Target, UPF0102 protein A4V03_14130 from Bacteroidota: MAEHNDLGKSGENAAVAYLEQKGYLIRDRNWRKGHFELDIVAAKDNELVVVEVKTRSDTLFAAPEDAVDLPKIRRTVRAADAYIKLFQIDNPVRFDIITVVGNDGNFKVEHIEEAFYPPLY

Starting antibody Fv, numbered sequentially along each chain: VH: QVQLVQSGAEVKKPGASVKVSCKASGYNSLGSYINWMRQAPGQGLEWMGWIFFLFNFPKYADKFQGRVTFTLDTSISTAYMELSRLRSDDTAVYYCARHHILRGRALDYWGQGTLVTVSS VL: DVVMTQSPLSLPVTLGQPASISCRSSQSLLLSSGSNSLHWYLQKPGQSPQLLIYKASNRFSGVPDRFSGSGSGTDFTLKISRVEAEDVGVYYCMQSKGFPYTFGQGTKLEIK

Modelled complex:
């Protein structure tokens, strides 16, 4: 049994539920095309919203920034560019981060709207 | 503990350039933006722009476009601001401040400031 | 540019009394997430600015609970429930929703 897989999937479910409660339309979850992967692709207010989900069982790290997977953020930007081109997205594109701490049934969710501005055209 | 340490005060003549450094420590700088502000004597704060470490990607306020350049040396976690064609009204304290992508767009840590004096 | 207007610009306060500072923006700072991209800073005499309140109402780490922020959209307030001598300085609001990021003019708080 892969406990980390179960926690990550549960955390993603919590993030999706949060976004839906806030009026986001979920376009895709775990989108894959070749080597490209995106956790959540959502839409709201005429914006495409690419959401990176970070799930943890507790708050063991000394600072939140120590939990950032920066190589994953680089890959997410490349995957988003591929997604935009594939679906011919003309809308503004926003990159958000959702952090989920805890376990199933007891998650605390923080939504960081427009966490960064990647160099996309 | 997050710390931003800036280079020392500078005195310049009109028409010269100045380059101010901002060294980040106590966190992984790649996930943060370094914002640059200035404050003329007795005046308020003015945002000049930012640079994102991860992508080496600057954004400039339109007022400074063409005169300011932001650069990075990621090997020493240091950001630089260079302002060219200096005028007397560029005399100010220049601040760096960060925001981290996990902390939103609030400037949570500031450097100590660098006084740049432009006089003939 | 988004214009940030603070009032008052000068705020003399008796020690131990409450203080209130207003900040208005020319455009809404409300994000689609429901957060406001409005932050408060204190610049004590001779020091760099320091973050007090982020996203309108959240106290930054180490900030005393006598500081509170409120408001949404275009109207925001910073309150100090009981002013202490260490609270002297210039208070700035800042918006980070639109480029360029902009600050209010500052409110100088003094003990009278």
């Amino acid at each position: 049994m892969a406990e980390h897989n179960d926690l990550g999937k549960s955390g993603e479910n919590a993030a999706v539920a949060y976004l839906e409660q806030k009026g986001y339309l979920i376009r895709d979850r775990n989108w894959r095309k070749g080597h490209f992967e995106l956790d959540i692709v959502a839409a709201k207010d005429n914006e495409l919203v690419v959401v990176e989900v970070k799930t943890r069982s507790d708050t063991l790290f000394a600072a939140p920034e120590d939990a950032v997977d920066l190589p994953k953020i680089r890959r997410t930007v490349r995957a988003a560019d591929a997604y935009i081109k594939l679906f011919q997205i003309d809308n503004p594109v926003r990159f958000d981060i959702i952090t989920v701490v805890g376990n199933d049934g007891n998650f605390k969710v923080e939504h960081i709207e427009e966490a960064f501005y990647p160099p996309l055209y | 503990q997050v710390q931003l340490v800036q280079s020392g005060a500078e005195v310049k003549k009109p028409g010269a350039s100045v380059k101010v450094s901002c060294k980040a420590s106590g966190y992984n700088s790649l996930g943060s933006y370094i914002n640059w502000m200035r404050q003329a004597p007795g005046q308020g704060l003015e945002w000049m722009g930012w640079i994102f470490f991860l992508f080496n990607f600057p954004k400039y306020a339109d007022k400074f476009q063409g005169r300011v350049t932001f650069t990075l040396d990621t090997s020493i976690s240091t950001a630089y601001m260079e302002l060219s064609r200096l005028r007397s009204d560029d005399t100010a304290v220049y601040y760096c401040a960060r925001h981290h992508i996990l902390r939103g767009r609030a400037l949570d840590y500031w450097g100590q400031g660098t006084l740049v004096t432009v006089s003939s | 540019d988004v214009v940030m207007t603070q009032s008052p610009l000068s705020l003399p306060v008796t020690l131990g009394q409450p203080a209130s500072i207003s900040c208005r923006s020319s455009q809404s700072l409300l994000l689609s997430s429901g957060s406001n991209s409005l932050h408060w800073y204190l610049q004590k005499p001779g020091q760099s600015p320091q973050l007090l309140i982020y996203k309108a109402s959240n106290r930054f780490s180490g900030v005393p609970d006598r500081f509170s922020g409120s408001g949404s959209g275009t109207d925001f307030t910073l309150k100090i429930s009981r002013v202490e001598a260490e609270d002297v300085g210039v208070y700035y609001c800042m918006q980070s929703k639109g480029f360029p990021y902009t600050f209010g003019q500052g409110t100088k708080l003094e003990i009278k």

Nothing here was measured; all structures and effects on binding were predicted.

## Mutant 1

With VH Phe57→Tyr/VH Gly104→His/VL Ser35→Asp/VL Gly98→His, predicted binding rose. VH Tyr57 kept the phenylalanine's contacts with target Tyr117 and Pro119 and added Pro118. VL Asp35 grazed target His111, while neither new histidine made a lasting contact. No single change could be credited, and all four entered the running best.

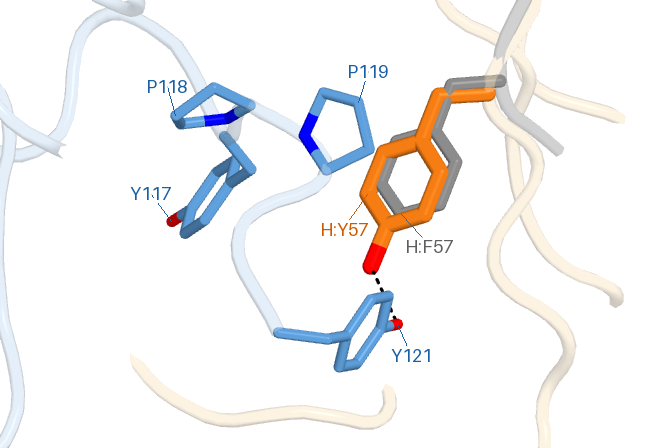
VH Phe57→Tyr, with the old side chain gray, the new one orange and target Tyr117, Pro118, Pro119 and Tyr121 blue. Here and below, any dashes link polar atoms that lie close in one sampled model; the description keeps to bonds found in a majority of the models.

## Mutant 2

Applied to the running best, VH Ile34→Met/VH Asn56→Asp favored binding in the model, and both changes were kept. Neither position engaged the target before or after. Elsewhere, VH His104 settled against target Ile112, while VH Arg105 lost its salt bridge to target Glu114 and hydrogen bond to Tyr117. These mixed shifts did not explain the gain.

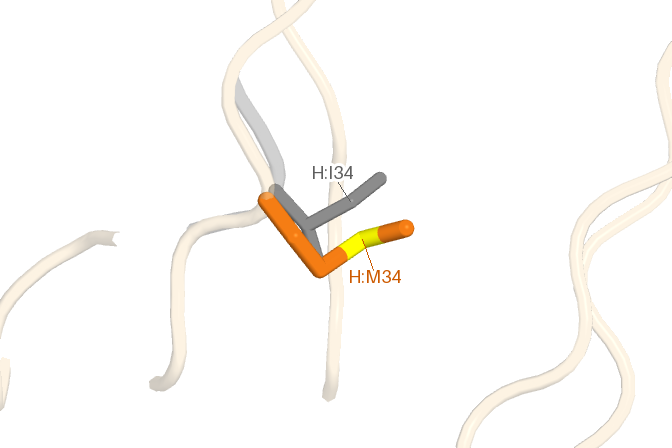
VH Ile34→Met, with no target residue close enough to draw.

## Mutant 3

The VH Leu54→Pro/VH His104→Gly/VL Leu31→Ser/VL Phe99→Tyr mutant was predicted to bind far less tightly than the running best and was dropped. VH Leu54 had rested against target Leu70, Ile73 and Arg74, with a backbone hydrogen bond to Arg74; proline reached only Leu70. The other changes gave up target Ile112 and Glu113 and loosened a contact with Tyr117, and the binder shifted. Proline may have distorted CDR-H2, though any of these losses could have mattered.

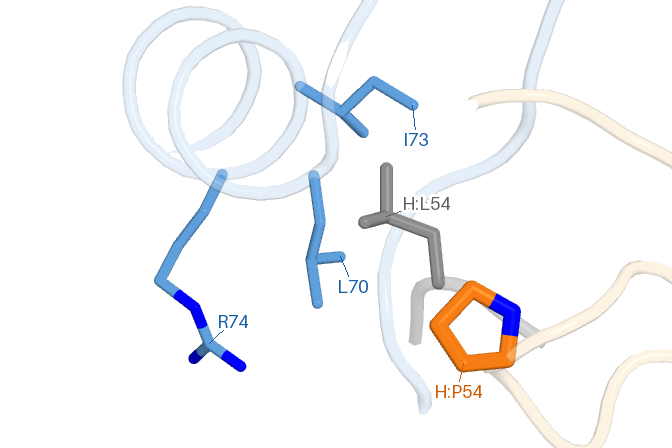
VH Leu54→Pro beside target Leu70, Ile73 and Arg74.

## Mutant 4

VL Leu31→Arg was expected to leave the complex about as stable and was not adopted. The arginine still lay against target Glu113 and added a salt bridge to Glu114, as did VH Arg105. The cost of stripping water from these charges may have offset their attraction.

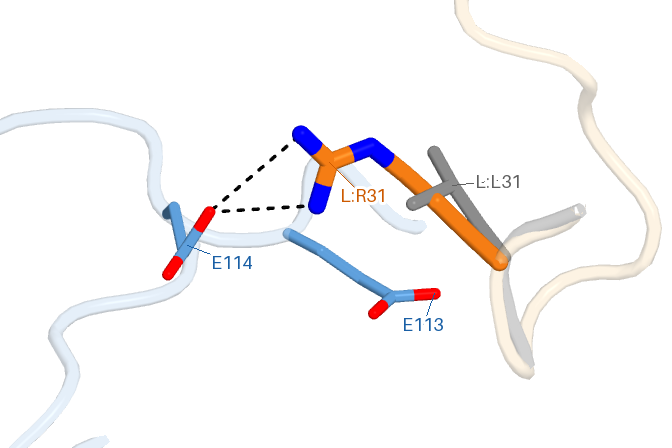
VL Leu31→Arg beside target Glu113 and Glu114.

## Mutant 5

Where VH Tyr33→Trp/VH Tyr57→Phe/VL Ser33→Trp/VL Asp35→Ser was made, computed affinity fell sharply, and the running best stood. The mutant could not be placed reliably, so its contacts were unknown. Previously, VH Tyr33 had touched target Phe116 and hydrogen-bonded to the Tyr117 backbone, and the VL Ser33 backbone had bonded to target Glu113. Tryptophan may have been too bulky at either site.

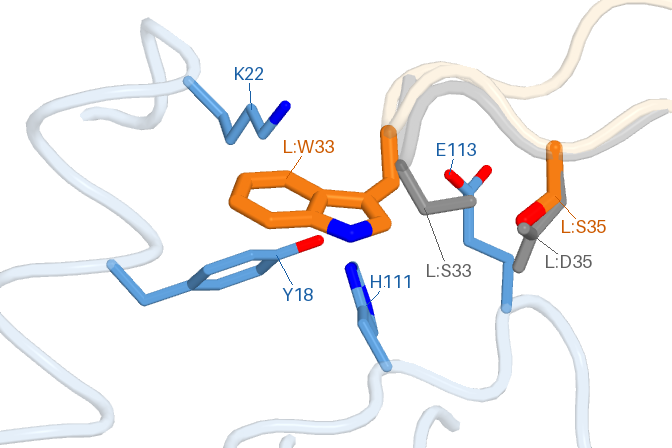
VL Ser33→Trp/VL Asp35→Ser laid onto the earlier design's pose, with target Tyr18, Lys22, His111 and Glu113.

## Mutant 6

With VH Trp50→Ala/VH Phe55→Asn/VH Leu102→Asp/VH Arg105→Met, modelled binding dropped steeply, and the mutant was discarded. No dependable binding geometry emerged. VH Trp50 had covered target Tyr117, VH Phe55 had spanned target Ile73, Arg74, Val77, Pro118 and Pro119, and VH Leu102 had met target Val68, Ile97 and Ile112. Small or polar replacements probably suited these largely nonpolar surfaces poorly. Methionine also could not reproduce the arginine's hydrogen bonds to the target backbone.

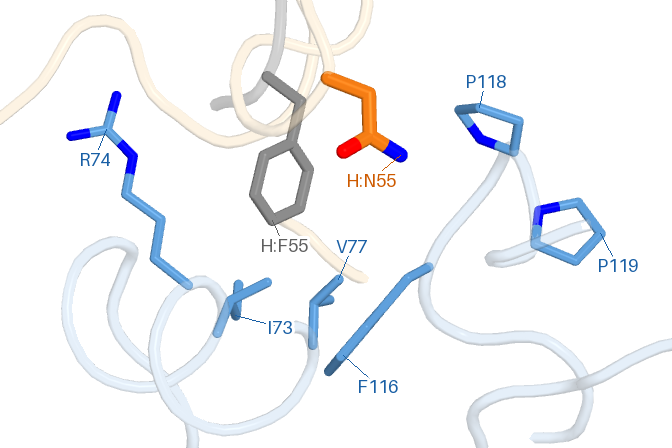
VH Phe55→Asn among target Ile73, Arg74, Val77, Phe116, Pro118 and Pro119.

## Mutant 7

Applied to the running best, VH Gly31→Ile/VH Leu54→Ile disfavored predicted binding and was set aside. VH Ile31 reached target Val68 and Leu70, where glycine had only brushed Leu70. VH Ile54 retained leucine's neighbors but lost the backbone hydrogen bond to target Arg74, and VH Phe55 also lost touch with that arginine. Branching nearer the backbone may have unsettled the loop, although the changes were not separated.

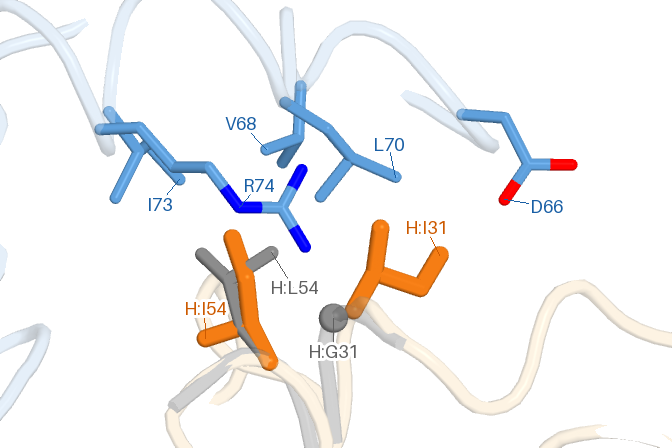
VH Gly31→Ile/VH Leu54→Ile near target Val68, Leu70, Ile73 and Arg74.

## Mutant 8

The VH Tyr57→Phe mutant was predicted to bind about as well as the running best, which kept tyrosine. Both rings lay against target Tyr117, Pro118 and Pro119. The hydroxyl therefore seemed dispensable, suggesting that the gain in mutant 1 owed more to its other changes.

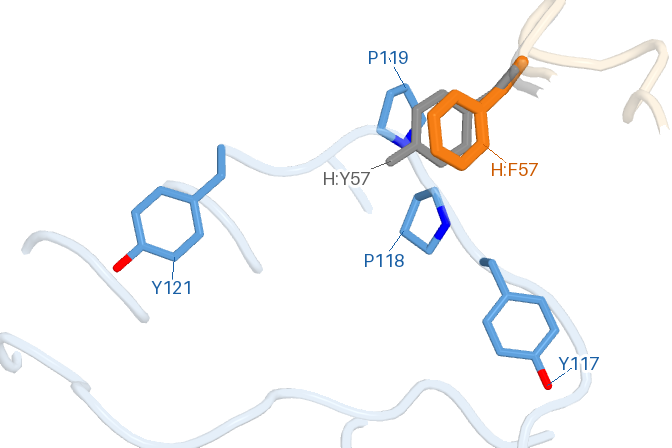
VH Tyr57→Phe beside target Tyr117, Pro118, Pro119 and Tyr121.

## Mutant 9

VH Leu54→Glu/VL Ser32→Lys was expected to weaken the complex greatly and was rejected. The glutamate formed a salt bridge with target Arg74 but abandoned Leu70 and Ile73. The lysine lost serine's side-chain hydrogen bonds to target Tyr24 and Glu113, pairing with Glu47 but approaching the positive Arg94. The new ion pairs apparently could not repay the lost packing and hydrogen bonds.

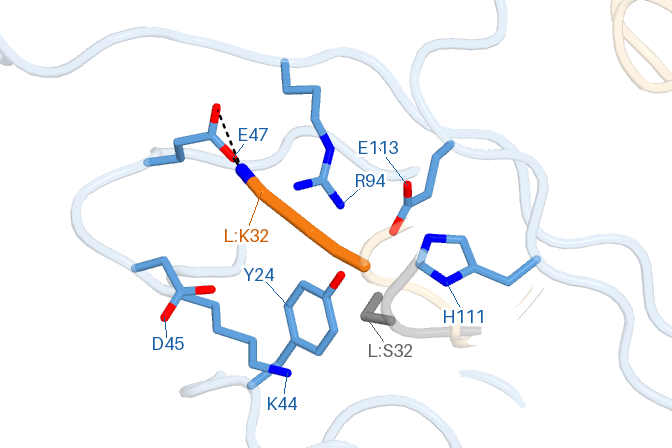
VL Ser32→Lys near target Tyr24, Glu47, Arg94 and Glu113.

## Mutant 10

Where VH Ser29→Val/VL Ser37→Leu was made, computed affinity climbed, giving a new running best. Neither position held a steady target contact with either side chain, so the contacts offered no explanation. The more hydrophobic residues may have supported CDR-H1 and CDR-L1 from within.

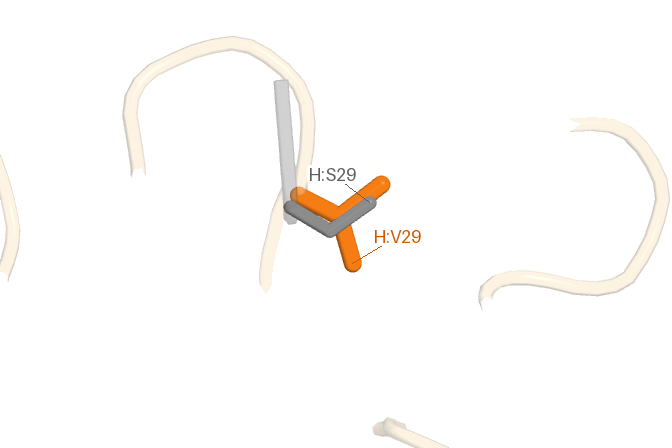
VH Ser29→Val, with no target residue within drawing range.

## Mutant 11

With VH Leu54→Arg/VL Phe99→Trp, predicted binding dropped heavily, and neither change was kept. The arginine hydrogen-bonded to the backbone of target Leu70 but left Ile73 and brought positive charge beside Arg74. The tryptophan lost phenylalanine's contact with target Tyr117. Both repulsion and poorer packing were plausible causes.

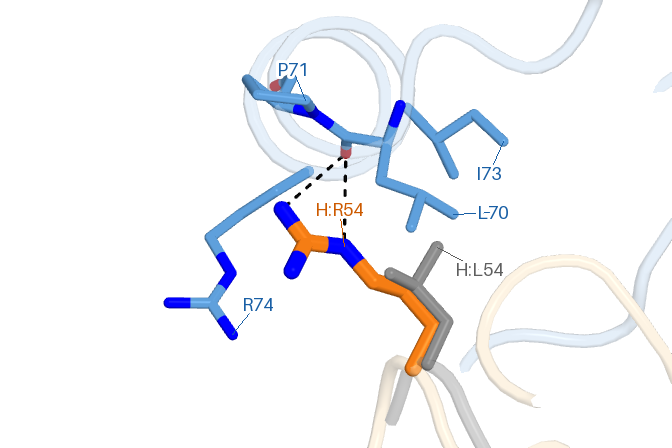
VH Leu54→Arg beside target Leu70, Pro71, Ile73 and Arg74.

## Mutant 12

Applied to the running best, VH Arg98→Thr/VH His100→Tyr disfavored binding in the model and went no further. VH Arg98 had formed a salt bridge with target Glu65, and VH His100 had leaned on target Glu65 and Val68. Neither replacement engaged the target, so releasing this patch probably contributed. VH His104 also lost its hold on target Glu110.

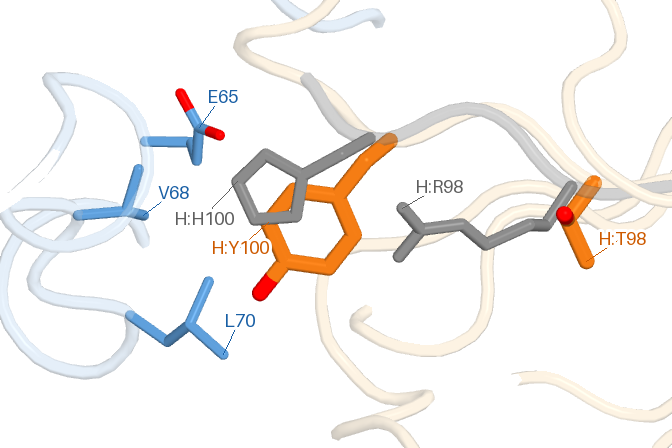
VH Arg98→Thr/VH His100→Tyr near target Glu65, Val68 and Leu70.

## Mutant 13

The VH Leu54→Val/VL Ser33→Tyr mutant was predicted to bind much less tightly than the running best and was dropped. The shorter valine retained target Leu70 and the backbone hydrogen bond to Arg74 but no longer nestled against Ile73 or Arg74. The tyrosine met target Tyr18 and His111 at the expense of a backbone hydrogen bond to Glu113. Either loss could have been responsible.

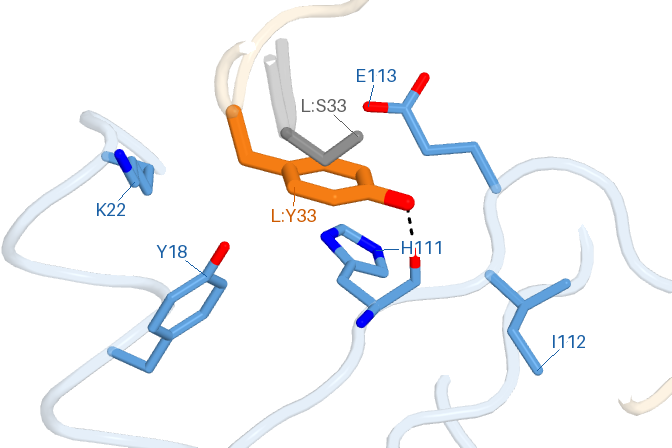
VL Ser33→Tyr near target Tyr18, Lys22, His111, Ile112 and Glu113.

## Mutant 14

VH Phe52→Asp/VL Ser33→Arg was expected to weaken the complex severely and was discarded. Its placement was too uncertain to assign contacts. Aspartate removed a ring that had rested on target Phe116, probably leaving a charge against a nonpolar surface, while arginine may have disturbed the backbone bond to target Glu113.

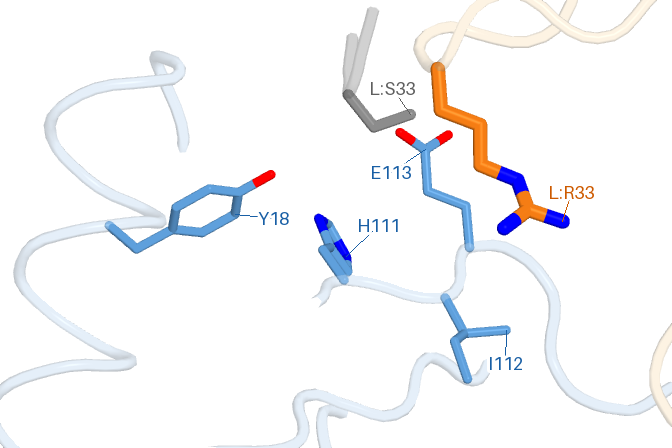
VL Ser33→Arg near target Tyr18, His111, Ile112 and Glu113.

## Mutant 15

Where VL Ser96→Ala was made, computed affinity climbed, and the change joined the running best. Neither residue engaged the target. Elsewhere, VH Leu30, VH Leu102 and VL Phe99 lost contact with target Leu70, Ile112 and Tyr117, respectively. The gain belonged to this one change, but the contacts did not account for it.

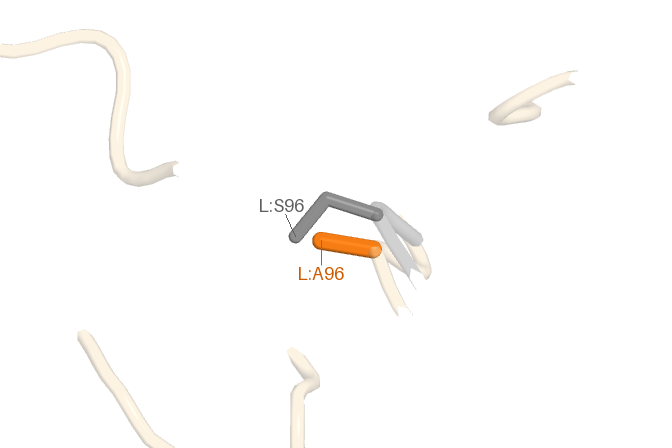
VL Ser96→Ala, with no target residue near enough to show.

## Mutant 16

With VH Tyr57→Phe tried on this newer background, predicted binding held roughly steady, and tyrosine stayed. Either ring again covered target Tyr117, Pro118 and Pro119. VH Leu102 regained target Ile112 without evident benefit.

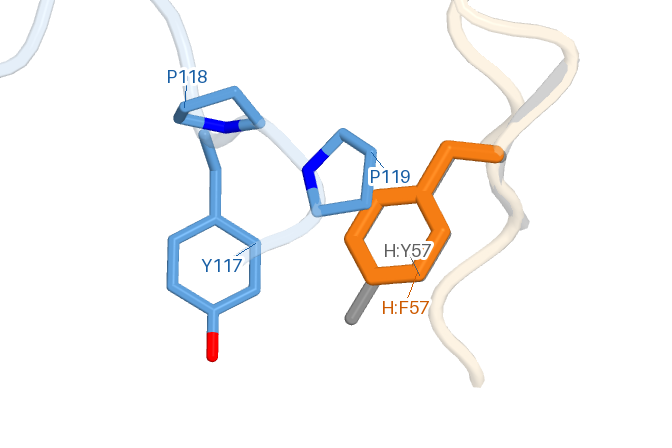
VH Tyr57→Phe beside target Tyr117, Pro118 and Pro119.

## The resulting design

Mutant 15 was the best overall, with predicted binding far better than the start and a confidently modelled interface. It combined the changes from mutants 1, 2, 10 and 15.

Final sequence: VH: QVQLVQSGAEVKKPGASVKVSCKASGYNVLGSYMNWMRQAPGQGLEWMGWIFFLFDYPKYADKFQGRVTFTLDTSISTAYMELSRLRSDDTAVYYCARHHILRHRALDYWGQGTLVTVSS VL: DVVMTQSPLSLPVTLGQPASISCRSSQSLLLSSGDNLLHWYLQKPGQSPQLLIYKASNRFSGVPDRFSGSGSGTDFTLKISRVEAEDVGVYYCMQAKHFPYTFGQGTKLEIK

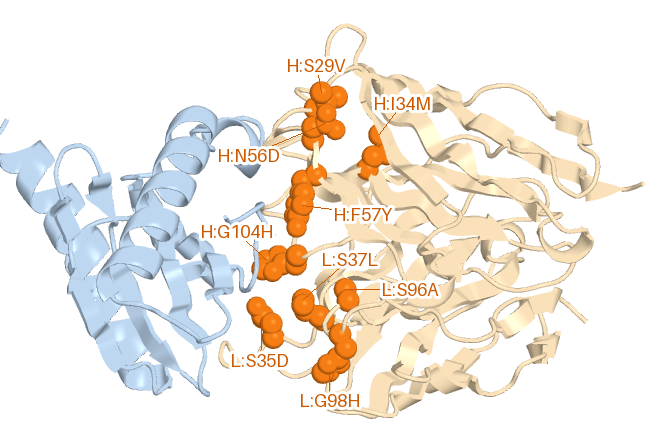
The whole final complex, with the target pale blue, the binder pale orange and side chains that differ from the start as orange spheres.

The predictions favored a hydrophobic, largely aromatic center. VH Tyr33, Trp50, Phe52 and either Tyr or Phe at 57 covered the target loop from Phe116 to Pro119. VH Leu54 and Phe55 met the target helix bearing Leu70, Ile73, Arg74 and Val77, while VH Ile101 and Leu102 gathered around target Ile97.

Around this center, they favored specific polar partners: VH Arg98 and His100 at target Glu65, VH His104 and VL Lys55 at target Glu110, and the small VL Ser32 at target Tyr24 and Glu113. Gains came mostly from positions with no steady target contact, with the central residues left in place.

The predictions argued against making the center polar, enlarging VL Ser32 or Ser33, or replacing VH Leu54, even with Ile or Val, although each of these was tried only alongside other changes. They favored preserving nonpolar fit and existing hydrogen bonds over adding salt bridges.